Q: What is the target, and where does the binder sit on it?

A: It is a DUF4365 domain-containing protein from Herbidospora solisilvae, possibly just one domain of it. The site is an exposed strand edge flanked by largely nonpolar helix surfaces. Every structure and binding verdict here comes from computation, and none from measurement.

Q: The target sequence is MLKDDGVHWRLSRDHYDALRDPHTYNRKILVVLLVPSRLGEWLEVSDEGMLLRRSAYWTCLEGGASTDTDSKTVVLPRERVFTVGQLLAILQRIGDGGAP

The starting design, an 86-residue minibinder, is SISSLAAALAEVRGTVVTVDVRAGGRNYTFQVYILDSDDDDDGNKIYPFVIVATSSSDSEEEEEEEEEEEEALELVAELIAAAAAQ

How do they meet?

A: In the model, the binder's third strand pairs with the target's backbone from R27 to V35. Its second strand and second helix lean against the target helix bearing V84, L87 and L91.

Q: Does changing P to V at position 48 help or harm binding?

A: It is predicted to help, and this variant becomes the current lead. In the pairing strand, proline touches target W9, while valine also reaches target V32. Valine suits strands far better than proline, so backbone shape and nonpolar contact may both contribute.

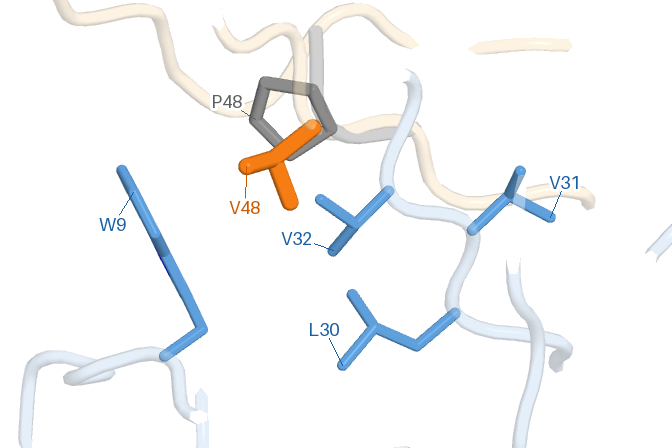
P to V at position 48 near target W9, L30, V31 and V32, with the old side chain gray, the new one orange and target residues blue. Each close-up shows one of several predicted models, with close polar atoms joined by dashes; a bond that most other predictions lack is treated as absent in the text.

Q: Does D to T at position 42 weaken the interaction?

A: No, the modelled interaction is essentially unaffected, so the change is dropped. Either residue in this loop only grazes target S37, which probably leaves little to gain or lose.

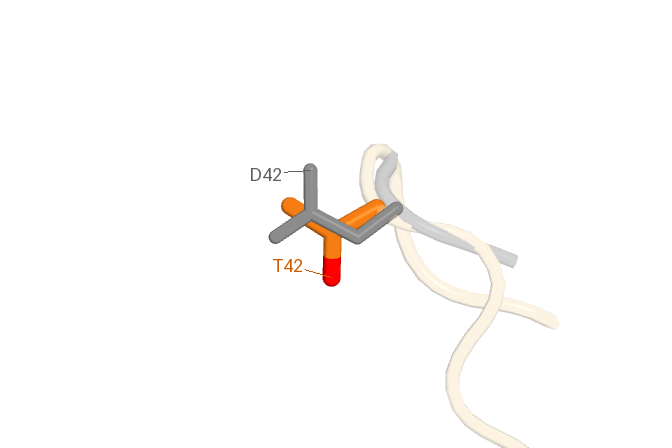
D to T at position 42, with no target residue close enough to be drawn.

Q: Do Y to D at position 47 and V to W at position 48 together make the binder less effective?

A: Yes, far less effective by prediction, and neither is kept. Binder Y47 pairs with the backbone of target L33 and covers L33 and V35, while binder V48 meets target W9 and V32. The variant has no reliable bound arrangement. Charge on a nonpolar patch or crowding by tryptophan could be responsible, but the two cannot be separated.

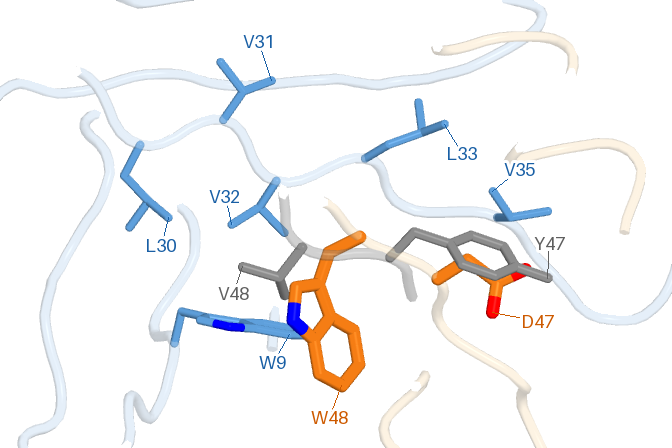
Y to D at position 47 and V to W at position 48, near target W9, V32, L33 and V35.

Q: What would you expect from R to Y at position 26 with A to I at position 53?

A: Probably no change in binding, so the current lead stays. Binder R26, in the second strand, hydrogen-bonds to the backbone of target G95 and forms a salt bridge with target D96; tyrosine merely brushes G95. Isoleucine at 53 keeps the backbone bond to target R27 and adds contact with target I94. The effects may cancel, or both may be small.

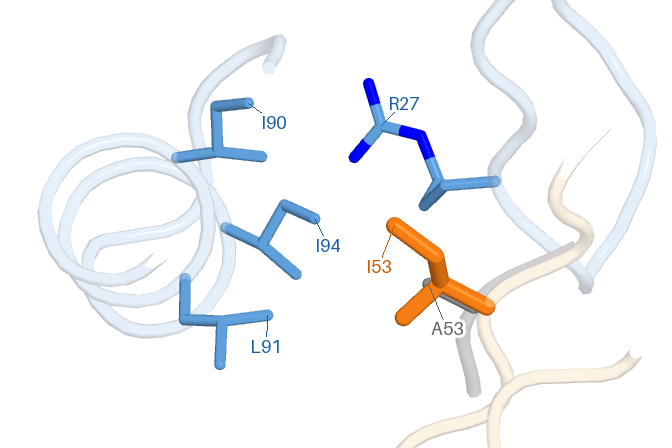
A to I at position 53, near target R27, I90, L91 and I94.

Q: What would you anticipate from I to L at position 51?

A: A predicted improvement, which makes this the current lead. Both residues pair with the backbone of target I29 and touch target V31 and F82. Elsewhere, binder V21 gains target L91 and binder R26 loses its salt bridge. Leucine's shape may fit better, though the contacts do not establish why.

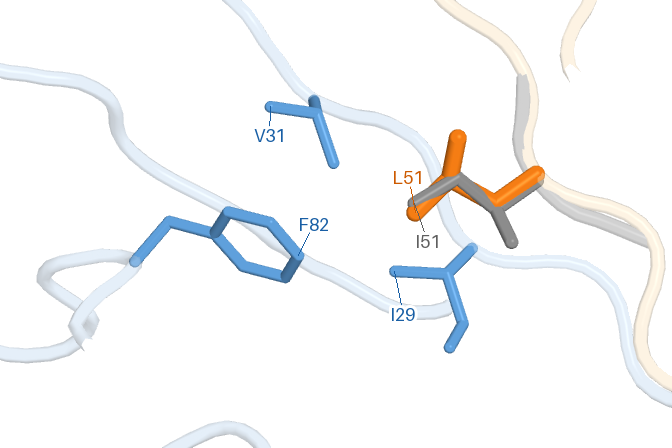
I to L at position 51, near target I29, V31 and F82.

Q: Where does A to I at position 53, alone, land relative to the current lead?

A: On par in the predictions, and it is not adopted. Isoleucine keeps the bond to target R27 and reaches target I29 and I94. Extra nonpolar contact this far along the strand seems to buy little.

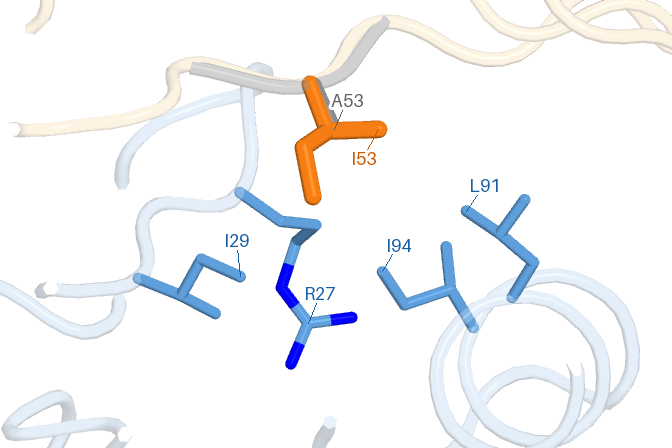
A to I at position 53, near target R27, I29, L91 and I94.

Q: Does A to L at position 72 help or harm?

A: Neither, according to the model, so alanine stays. From the second helix it already touches target L87 and L88. Leucine adds target V84, but the small residue apparently suffices.

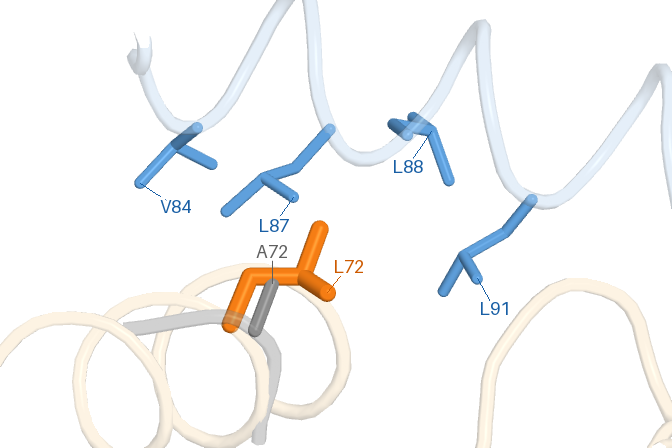
A to L at position 72, near target V84, L87, L88 and L91.

Q: Does L to H at position 35 weaken the interaction?

A: Yes, it is predicted to, and the change is rejected. This second-strand leucine rests against target H15. Histidine touches both H15 and target L11, but its polar ring may be a poorer match for a partly greasy surface.

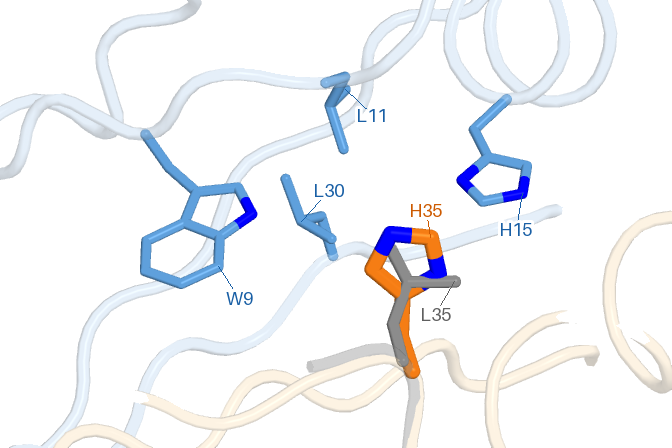
L to H at position 35, near target W9, L11, H15 and L30.

Q: Is the binder less effective with A to I at position 53 plus A to L at position 77?

A: Yes, predicted binding declines, and both are discarded. Isoleucine at 53 adds target L91 and I94. In the second helix, A77 has no lasting target contact, whereas leucine meets target F82, T83 and V84. Since the change at 53 alone is neutral on this lead, suspicion falls on leucine or the combination, perhaps because added bulk nudges the helix.

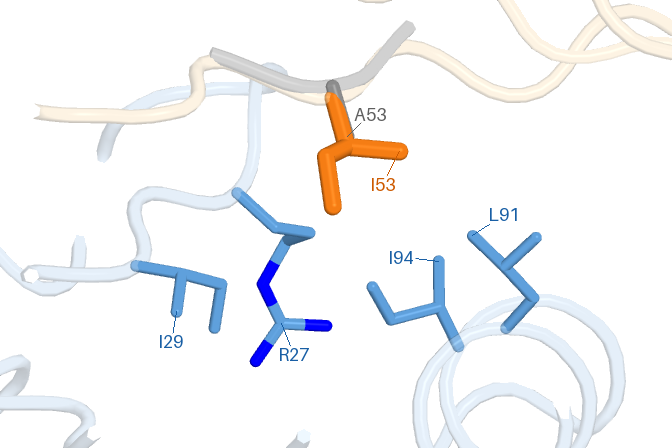
A to I at position 53, near target R27, I29, L91 and I94.

Q: What should V to T at position 52 do to binding strength?

A: Probably weaken it, so valine stays. Both residues touch target N26 from the pairing strand, but neighbouring binder T54 loses its hydrogen bond to N26. Replacing a methyl with a hydroxyl may disturb that local fit.

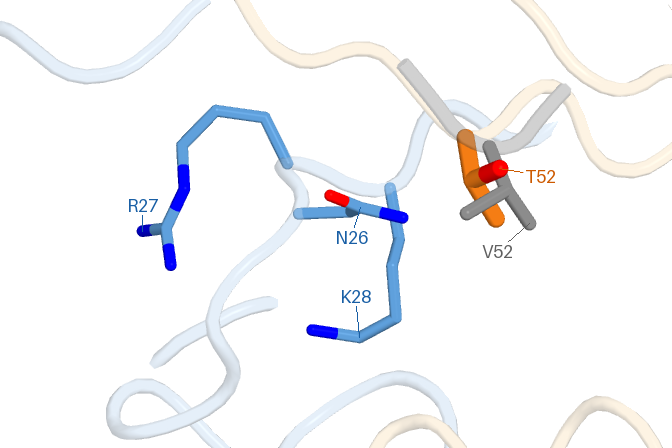
V to T at position 52, near target N26, R27 and K28.

Q: What outcome would you anticipate for R to L at position 26?

A: A large predicted decline, and arginine is retained. Leucine loses both the touch and the hydrogen bond to target G95, while binder V21, Y28 and T54 also lose contacts. The earlier tyrosine variant lacks that bond too yet holds level, albeit with a second change, so the bond alone does not explain this drop.

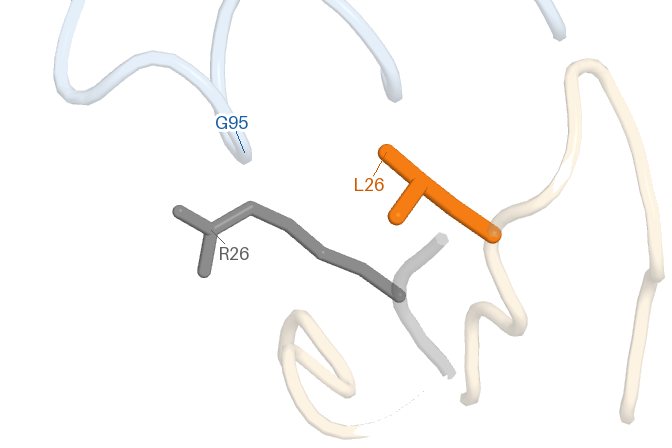
R to L at position 26, near target G95.

Q: Where does G to R at position 24 with V to I at position 50 land?

A: Above the current lead in the predictions, and it takes over. The loop glycine has no consistent target contact, while arginine lies against target Q92. In the pairing strand, isoleucine keeps valine's contact with target L19 and extends to target L30. Either could supply the gain, as neither is tested alone.

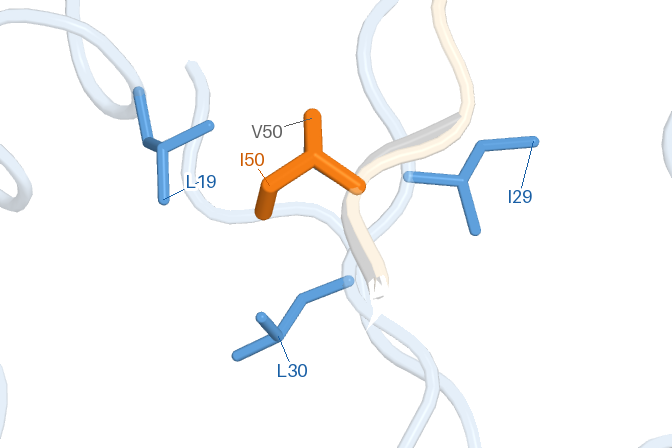
V to I at position 50, near target L19, I29 and L30.

Q: Does F to E at position 49 help or harm?

A: It harms predicted binding severely and is rejected. Binder F49 sits mid-strand, bonded to the backbone of target V31 and resting on target L33. With glutamate, the model finds no convincing way to dock, plausibly because burying a charge among nonpolar residues is costly.

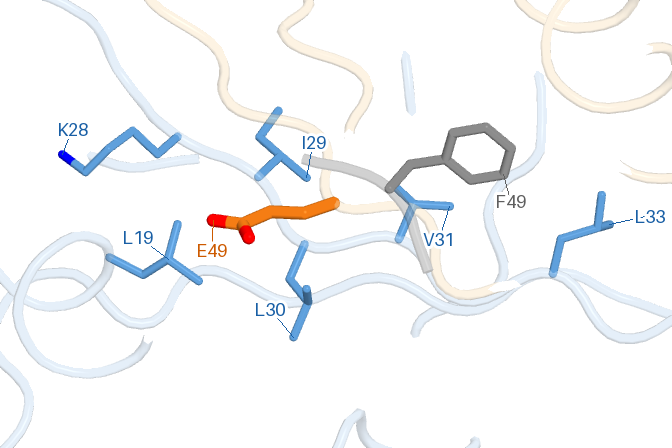
F to E at position 49, laid onto the earlier design's pose, near target I29, L30, V31 and L33.

Q: Does L to I at position 35 weaken the interaction?

A: No, it is essentially unaffected in the model, and leucine stays. Isoleucine keeps the contact with target H15. Alongside the histidine result, this suggests that nonpolar character matters more here than branching.

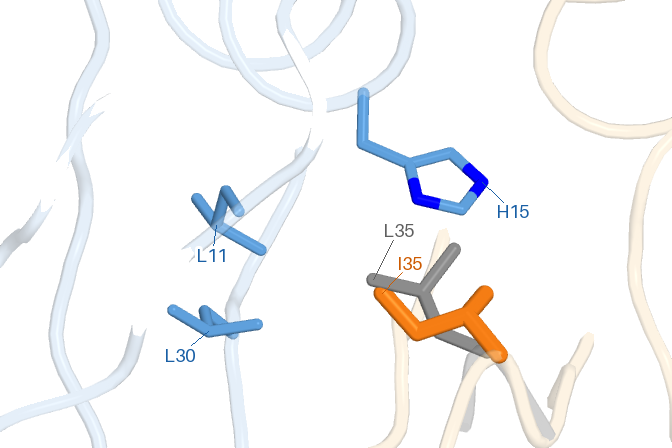
L to I at position 35, near target L11, H15 and L30.

Q: On the current lead, does A to I at position 53 make the binder less effective?

A: No, it is predicted to be equally effective, and alanine remains. Isoleucine again adds target I29 and I94 to the backbone bond with R27. Contacts shift around binder G43 and N44, with no net benefit.

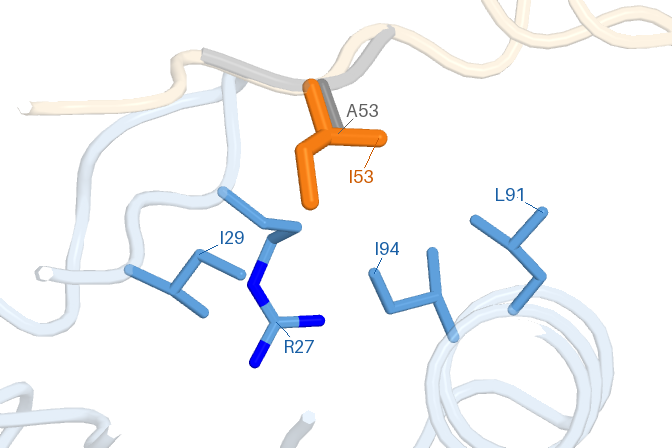
A to I at position 53, near target R27, I29, L91 and I94.

Q: What would you expect K to S at position 45 to do to binding?

A: Probably nothing, so lysine stays. Both pair with the backbone of target V35. Serine trades lysine's touch on target S37 for hydrogen bonds to it, which may be worth little where water competes.

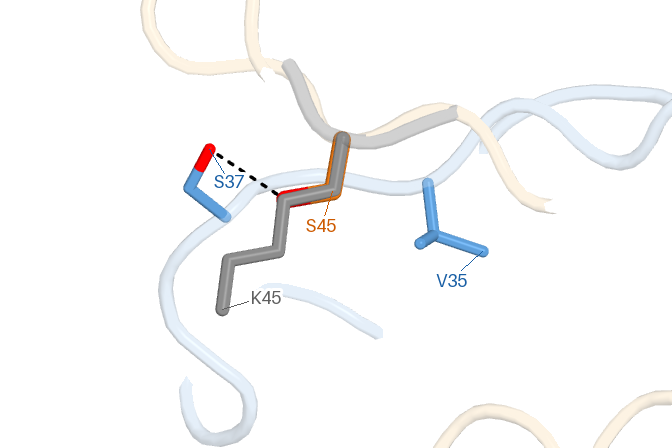
K to S at position 45, near target V35 and S37.

Q: Which design comes out best overall?

A: The one carrying P to V at position 48, I to L at position 51, G to R at position 24 and V to I at position 50. It is predicted to bind far better than the start, with a confidently modelled interface.

Its sequence is SISSLAAALAEVRGTVVTVDVRARGRNYTFQVYILDSDDDDDGNKIYVFILVATSSSDSEEEEEEEEEEEEALELVAELIAAAAAQ

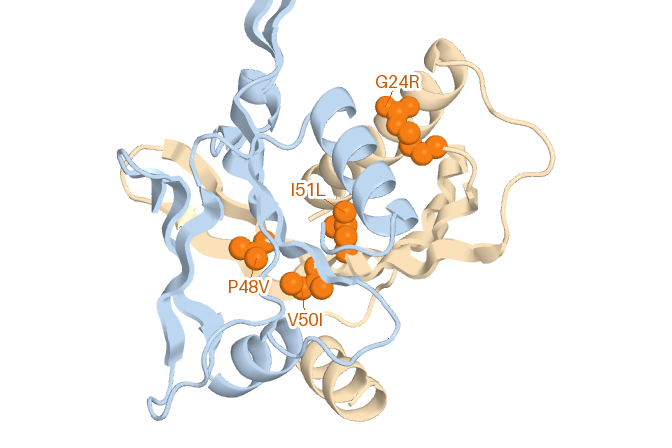
The final complex, with the target pale blue, the binder pale orange and side chains that differ from the start as orange spheres.

Q: What does this target want from a binder?

A: The predictions favor a strand whose backbone, at binder positions 45, 47, 49, 51 and 53, pairs with target V35, L33, V31, I29 and R27. Its core should be nonpolar or aromatic: binder Y47, F49 and L51 cover target V35, L33, V31 and F82, while V48 and I50 on the other face meet target W9, V32, L19 and L30.

Around that core, they favor valine at 52, leucine or isoleucine at 35, and arginine at 26, with arginine at 24 possibly helping. Binder Y28, F30 and the second helix cover the target's V84 to I94 surface, where extra bulk at 53 or 72 brings no predicted gain.

They disfavor proline at 48, glutamate at 49, aspartate at 47 combined with tryptophan at 48, histidine at 35, threonine at 52, leucine at 26 and probably leucine at 77.